Researcher: What surface does this nanobody cover on the AlpA family phage regulatory protein from Agarivorans sp. B2Z047?
The target is: MRFITLKEVLKKLSISRSALYLKIQTKQMPQPIKLGARRVAWLEHEIDEVIAILANGRSSDDIQRLVENQINTRKEMLIKMGLDQS
The starting nanobody is: QVQLVESGGGLVQAGGSLRLSCAASGRTSSTYAIGWFRQAPGKEREIVGAIGWISGFTYYADSVRGRVTISRDYAQNTVYLQMNSLKPEDTAVYYCAAINFENLKGILRESGYDYWGQGTQVTVSS

Computed backbone of the complex, before any changes:
């Protein structure tokens, strides 16, 4: 599991910061993980999954289901990674 | 609907390797992920790992991490489970299973998977 920065996310998606945060608000992208008071990061695989699903032509409803599943899955994956060093 | 058929199971000595295949047929266009599960005698079925059908993202359970690799051949609609450094405790019936986008509930628990193969036996002798 790898964290990526806002700059890396915007480059992968070829969008503006405001466009990214609108997509997050509308559940078309996963929200970041807080690393500190002023620091956030994204899970690279979550961003890459959204890109792959978009490129496959899936509907916005499918994207929302994917994003909701990504957020729900984070708790379980982070617990398991806490037991295993990656 | 998707149909799944596992193959490649058998008897292998401890320390050996085995590759399982999961052939998917039918309506695979709606598939979100394929998971591998196993059930040892007298135990509950547990996840081994999963792969995103489109994304290729992989997850591995702690008990097998570093010893297994899941891969996908999109042209053949087949998912592979490569198992190395096999131990007697890896003896189980191995199942592949699929989640579709329509009922996506999570990839880490068997309750999230809608379609299941019949299983293939793997026996690891000491």
């Amino acid at each position: 599991m790898r964290f990526i920065t806002l700059k890396e996310v915007l480059k992968k998606l070829s969008i503006s910061r405001s466009a990214l945060y609108l997509k997050i608000q509308t559940k078309q992208m996963p929200q970041p993980i807080k690393l500190g008071a002023r620091r956030v990061a994204w899970l690279e695989h979550e961003i890459d999954e959204v890109i792959a699903i978009l490129a496959n032509g899936r509907s916005s409803d499918d994207i929302q289901r994917l994003v909701e599943n990504q957020i729900n899955t984070r708790k379980e994956m982070l617990i398991k990674m806490g037991l295993d060093q990656s | 609907q998707v149909q799944l058929v596992e193959s490649g199971g058998g008897l292998v000595q401890a320390g050996g390797s085995l590759r399982l295949s999961c052939a998917a047929s039918g309506r695979t266009s709606s598939t979100y992920a394929i998971g591998w599960f196993r059930q040892a005698p007298g135990k509950e079925r547990e996840i081994v790992g999963a792969i995103g059908w489109i994304s290729g993202f992989t997850y591995y359970a702690d008990s097998v991490r570093g010893r297994v690799t899941i891969s996908r051949d999109y042209a053949q609609n087949t998912v592979y489970l490569q198992m190395n450094s096999l131990k007697p405790e890896d003896t189980a019936v191995y199942y592949c299973a699929a989640i579709n986008f329509e009922n996506l509930k999570g990839i880490l628990r068997e309750s999230g998977y809608d379609y299941w193969g019949q299983g293939t036996q793997v026996t690891v002798s000491s």

Modeller: It covers a mostly helical face, where hydrophobic side chains lie among charged and polar ones. The structures are computed, and every outcome is a prediction from the modelled interface, not a measurement. Residues are numbered sequentially along each chain, not by an antibody scheme.

Researcher: Each variant changes one nanobody residue in the best design so far and is compared with that design. What does Leu108Met do in CDR3?

Modeller: The leucine rests against the target's Thr73, Glu76 and Met77. Methionine is predicted to diminish binding. The variant has no reliable pose, so I can only suggest that leucine's compact, branched shape fits better.

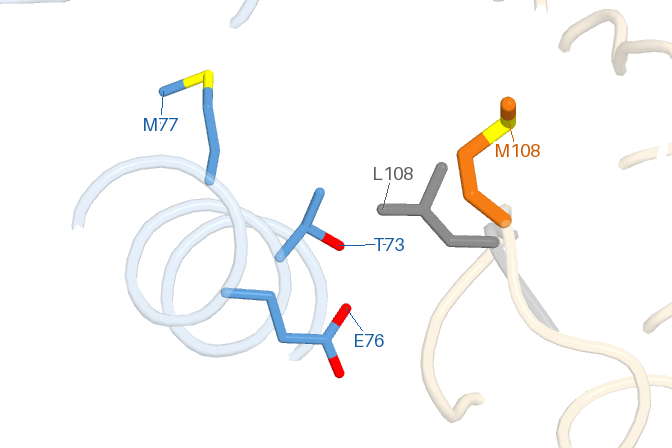
Leu108Met beside target Thr73, Glu76 and Met77, with the old side chain gray, the new one orange and target residues blue. In every panel, a dashed line is a polar contact in that particular model; the text goes by what most predictions agree on, which may be fewer bonds.

Researcher: What about Gly52Arg in CDR2?

Modeller: The glycine makes no lasting target contact. Arginine ranks better, and this becomes the best design so far. The pose shifts, and Arg52 forms a salt bridge with target Glu49 and a hydrogen bond to target Asn69, while the nanobody's Tyr32 switches its hydrogen bond from Glu49 to Asn69. A long, positive side chain probably fills unused space beside the acid.

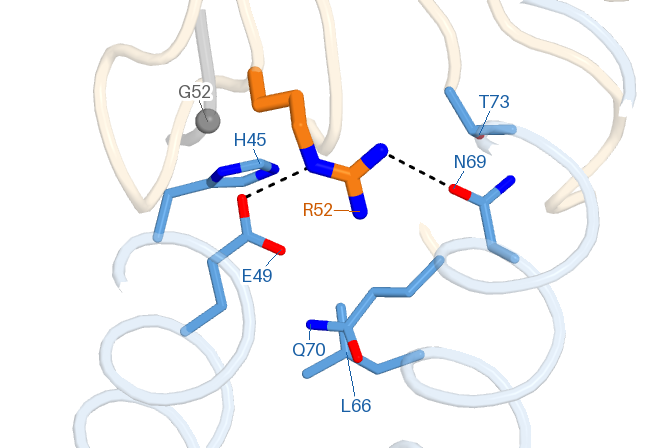
Gly52Arg with target Glu49, Asn69 and their neighbours.

Researcher: And Arg52His at that same position?

Modeller: The arginine links target Glu49 and Asn69. The predicted effect of histidine is negative. It hydrogen bonds to Glu49, but the salt bridge and the Asn69 bond are gone, likely because it is shorter and mostly uncharged.

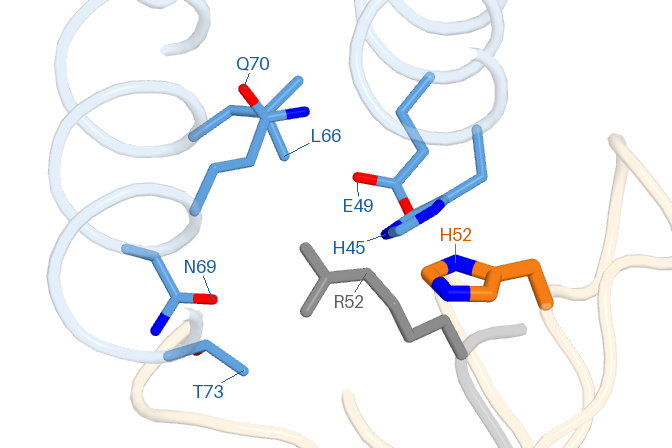
Arg52His with target Glu49, Asn69 and nearby residues.

Researcher: How does Arg109Lys fare in CDR3?

Modeller: Arg109 makes a salt bridge with target Glu76 but also sits near the positive target Lys80. Lysine is predicted to be neutral, so arginine stays. The lysine only grazes both residues, suggesting that the salt bridge brings little net benefit.

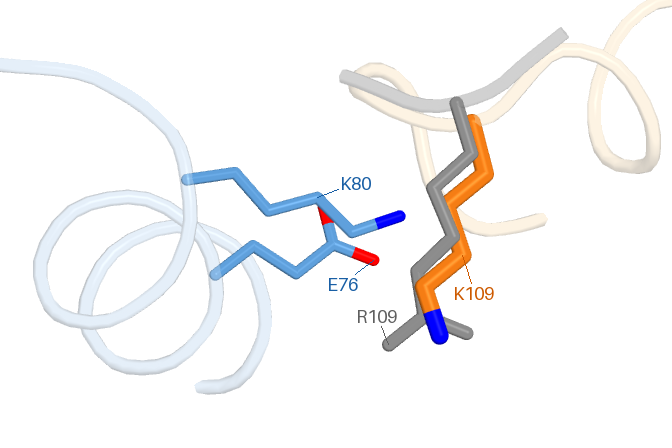
Arg109Lys with target Glu76 and Lys80.

Researcher: What happens with Ser55Lys in CDR2?

Modeller: The serine lies against target Glu49 and hydrogen bonds to it. Lysine is predicted to destabilize the complex. It still touches Glu49 but forms neither a hydrogen bond nor a salt bridge, and the pose moves, despite new CDR3 backbone bonds. A small hydroxyl group seems to suit this spot better.

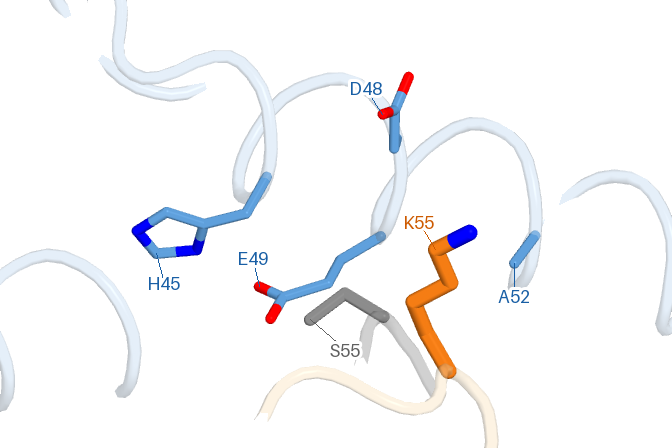
Ser55Lys with target His45, Asp48, Glu49 and Ala52.

Researcher: And Leu108Pro?

Modeller: In the best design so far, Leu108 contacts target Glu76, Met77 and Met81. Proline ranks worse. The nanobody shifts and the proline holds no stable contact, perhaps because its ring has less reach and constrains the loop.

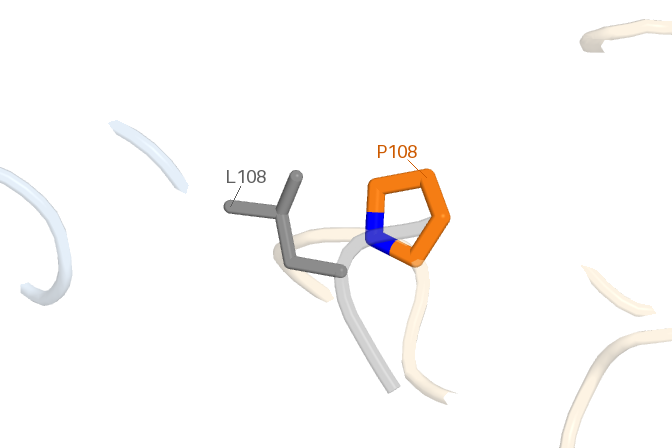
Leu108Pro, with the old binder laid onto the new pose and no target residue near enough to draw.

Researcher: What does Tyr59Arg do in CDR2?

Modeller: The tyrosine lies on target Thr73, Met77 and Leu83. Arginine is predicted to be strongly deleterious. No dependable pose emerges, though a charge plausibly suits this largely hydrophobic patch poorly.

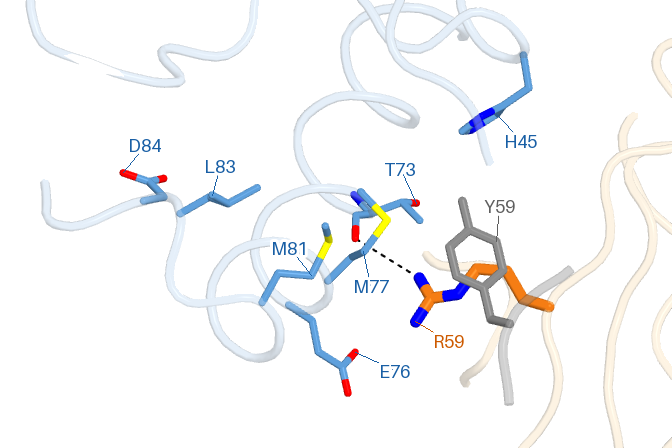
Tyr59Arg with target Thr73, Met77, Leu83 and their surroundings.

Researcher: How about Phe101Thr in CDR3?

Modeller: The ring presses against target Ile53 and Arg58. Threonine is predicted to diminish binding. The placement is uncertain, but a small polar residue probably cannot cover the same surface.

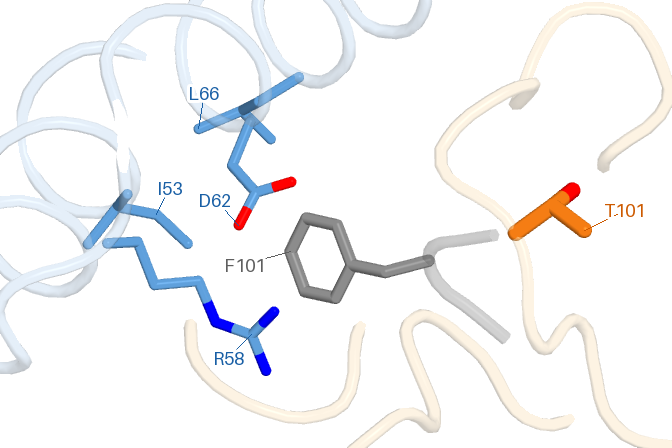
Phe101Thr, with the variant laid onto the earlier design's pose, beside target Ile53, Arg58, Asp62 and Leu66.

Researcher: What comes of Phe57Arg in CDR2?

Modeller: Phe57 touches target Met1, His45, Leu83 and Gln85. For arginine, the predicted effect is negative. It hydrogen bonds to His45 but loses the other partners, and in the shifted pose the nanobody's Ser55 no longer bonds to target Glu49. Its length and charge may be a poor fit.

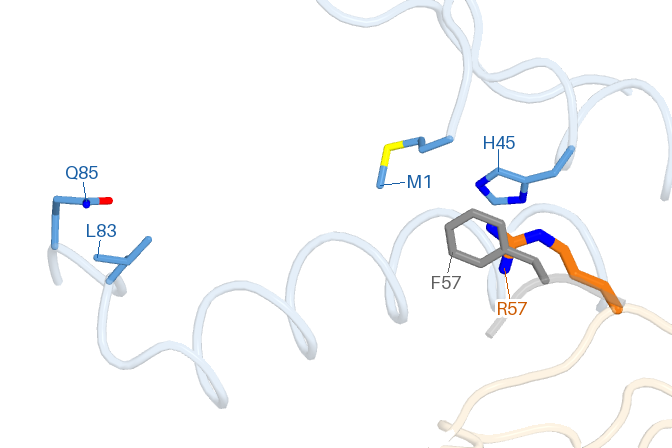
Phe57Arg with target Met1, His45, Leu83 and Gln85.

Researcher: And Tyr59Phe, which removes only a hydroxyl group?

Modeller: Tyr59 still covers target Thr73, Met77 and Leu83. This variant ranks worse. The pose changes, leaving the phenylalanine without a consistent contact. The tyrosine has no target hydrogen bond in this design, so its contacts don't explain why the hydroxyl matters.

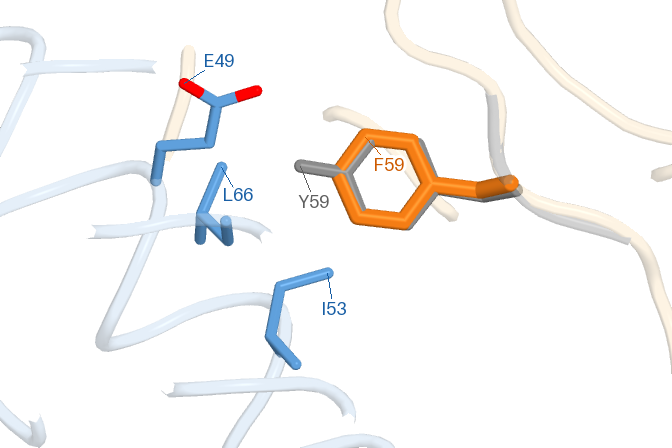
Tyr59Phe, with the old binder laid onto the new pose, showing target Glu49, Ile53 and Leu66.

Researcher: What does Phe57Gly give?

Modeller: It removes the ring that meets target Met1, His45, Leu83 and Gln85, and is predicted to destabilize the complex. Glycine keeps none of those contacts, the pose shifts, and the nanobody's Asp62 nears the like-charged target Asp84. The position appears to need a side chain that reaches the target.

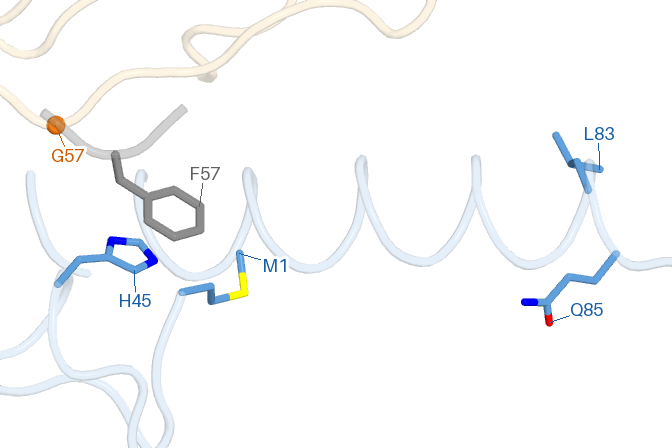
Phe57Gly with target Met1, His45, Leu83 and Gln85.

Researcher: How does Ile107His compare in CDR3?

Modeller: The isoleucine leans on target Thr73. Histidine ranks about the same and is not kept. It only brushes target Asn69 and Thr73 in an altered pose, so this side chain may contribute little.

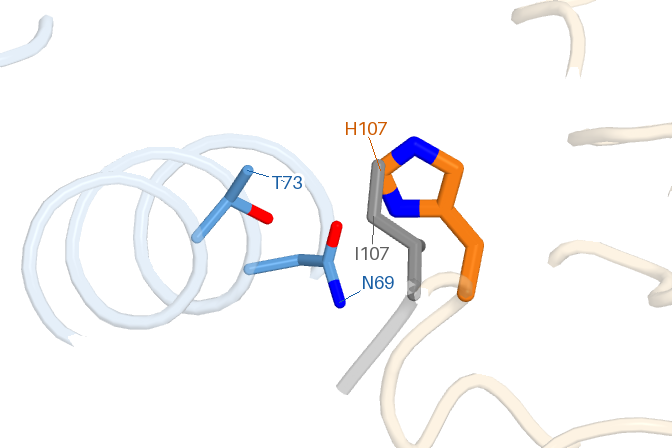
Ile107His with target Asn69 and Thr73.

Researcher: What about Ile54Arg in CDR2?

Modeller: Ile54 sits against target Glu49 and Ile53. Arginine is predicted to diminish binding sharply. With no trustworthy pose, my inference is that a long, charged residue cannot replace the hydrophobic packing, even with an acid nearby.

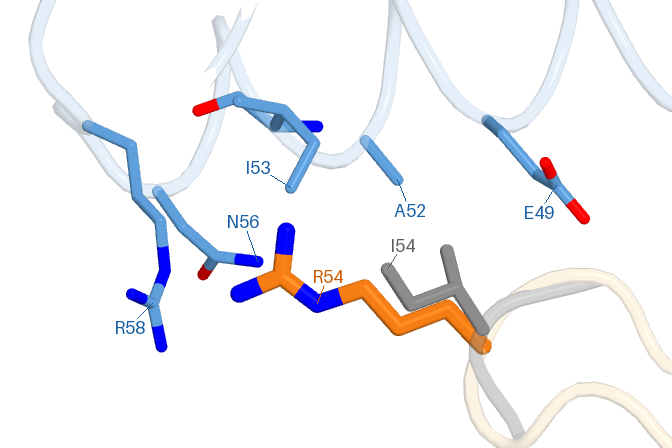
Ile54Arg, with the variant laid onto the earlier design's pose, beside target Glu49, Ala52, Ile53, Asn56 and Arg58.

Researcher: And Arg109Leu?

Modeller: The arginine pairs with target Glu76, close to target Lys80. Leucine is predicted to boost binding and is carried forward. In a shifted pose, it lies against Glu76 and hydrogen bonds to it through the backbone, while the nanobody's Leu104 gains target Glu68. This packing, with relief from repulsion by Lys80, probably outweighs the lost salt bridge.

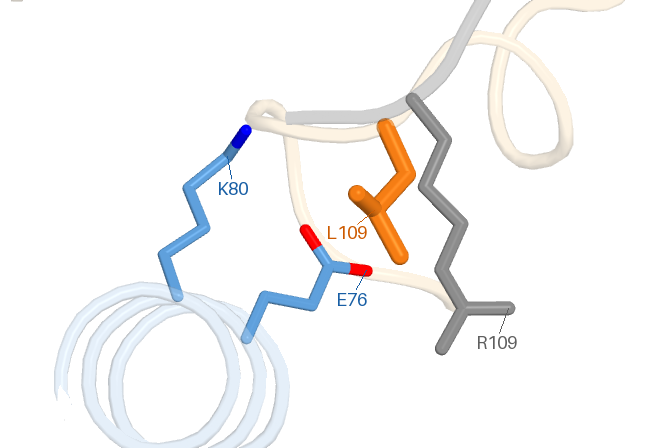
Arg109Leu with target Glu76 and Lys80.

Researcher: What does Tyr32Ile do in CDR1?

Modeller: The tyrosine contacts target Leu66 and Asn69, hydrogen bonding to the latter. Isoleucine is predicted to be beneficial, so it joins the best design so far. It keeps only the packing against Asn69, but the nanobody's Phe101 now reaches Leu66. The smaller side chain may let its neighbours settle more closely.

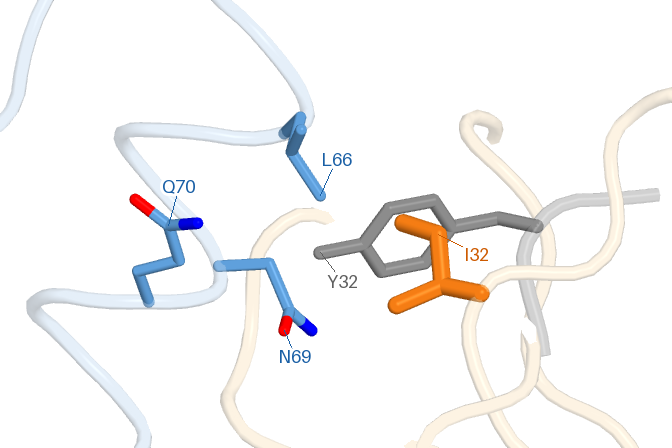
Tyr32Ile with target Leu66, Asn69 and Gln70.

Researcher: How does Phe57Gln fare?

Modeller: At this stage Phe57 touches target Met1 and His45. Glutamine is predicted to stabilize the complex and is kept. It retains both contacts, while the nanobody's Ser55 gains His45, and its Tyr59 gains Met1 and a hydrogen bond to His45. Unlike glycine or arginine, a medium, uncharged side chain may fill the spot and still leave room, though those two belong to an earlier design.

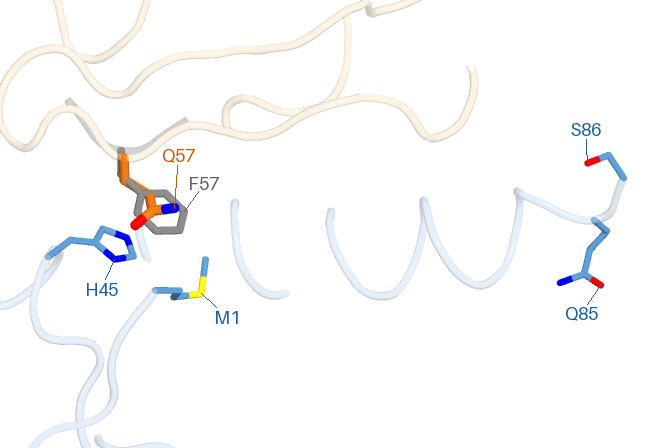
Phe57Gln with target Met1, His45, Gln85 and Ser86.

Researcher: What about Tyr59Phe in this design?

Modeller: The tyrosine now contacts target Met1, Thr73 and Met77 and hydrogen bonds to target His45. The predicted effect is negligible, and tyrosine stays. Phenylalanine keeps both methionines, suggesting that the ring does most of the work here. The same change ranks worse in the earlier design, so context seems to matter.

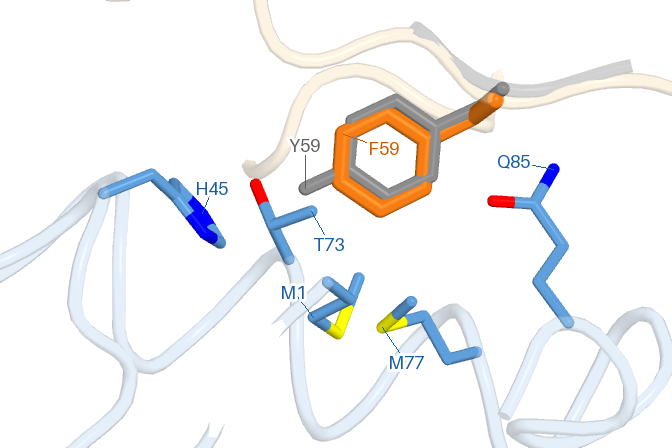
Tyr59Phe with target Met1, His45, Thr73, Met77 and Gln85.

Researcher: And Leu109Pro?

Modeller: Leu109 meets target Glu76 through packing and a backbone hydrogen bond. Proline ranks worse. It still touches Glu76, but the bond disappears and the nanobody's Leu108 loses target Thr73. Proline's lack of a backbone NH is the likely cause.

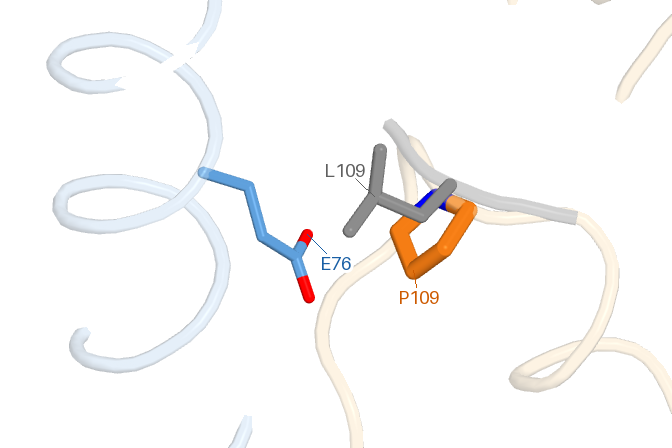
Leu109Pro with target Glu76.

Researcher: What happens with Leu108Arg?

Modeller: Leu108 rests on target Thr73, Glu76 and Met77, with a backbone bond to Glu76. Arginine is predicted to be highly deleterious. It keeps that bond and touches Glu76 and Met77, but loses Thr73 and gains no salt bridge. The contacts only partly explain so large an effect; with methionine and proline, it suggests a preference for leucine's hydrophobic shape.

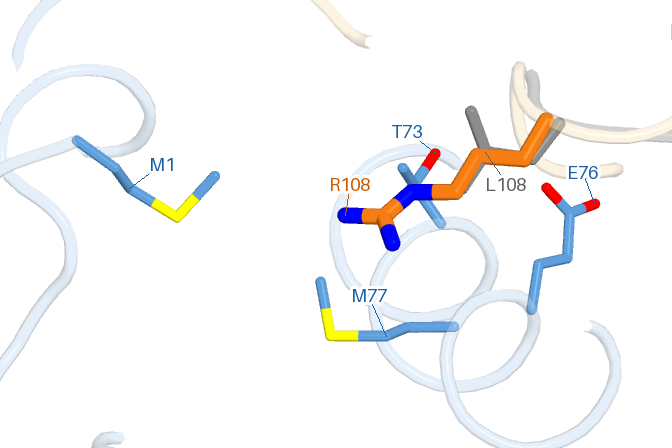
Leu108Arg with target Met1, Thr73, Glu76 and Met77.

Researcher: Which design is best overall?

Modeller: The one carrying Tyr32Ile, Gly52Arg, Phe57Gln and Arg109Leu. It ranks far better than the start, with a confidently predicted interface.
Its sequence is: QVQLVESGGGLVQAGGSLRLSCAASGRTSSTIAIGWFRQAPGKEREIVGAIRWISGQTYYADSVRGRVTISRDYAQNTVYLQMNSLKPEDTAVYYCAAINFENLKGILLESGYDYWGQGTQVTVSS

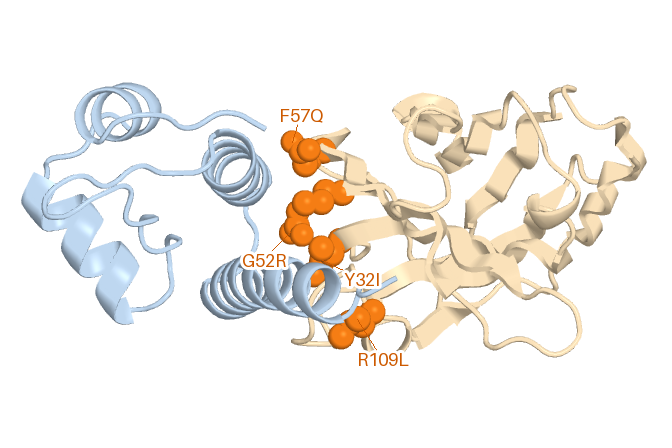
The whole final complex, with the target pale blue, the binder pale orange and side chains that differ from the start as orange spheres.

Researcher: So what does this target want from a binder?

Modeller: Around target Glu49, the predictions favor the nanobody's Arg52 for its salt bridge and reach to target Asn69, a small hydrogen-bonding Ser55, and a hydrophobic Ile54. They favor an uncharged Gln57 by target Met1 and His45, an aromatic ring at nanobody position 59 over target Met77, and the smaller Ile32 against Asn69.

In CDR3, they favor Phe101 across target Ile53, Arg58 and Leu66, and leucines at 108 and 109 by target Glu76. The backbone from Leu104 to Leu109 hydrogen bonds along the target helix, to Asn69, Asn72, Thr73 and Glu76. The predictions disfavor proline at nanobody positions 108 and 109, glycine at 57, threonine at 101, and positive side chains at 54, 55, 57, 59 and 108. Despite the acids on this face, added positive charge is favored only at position 52, where it forms a modelled salt bridge.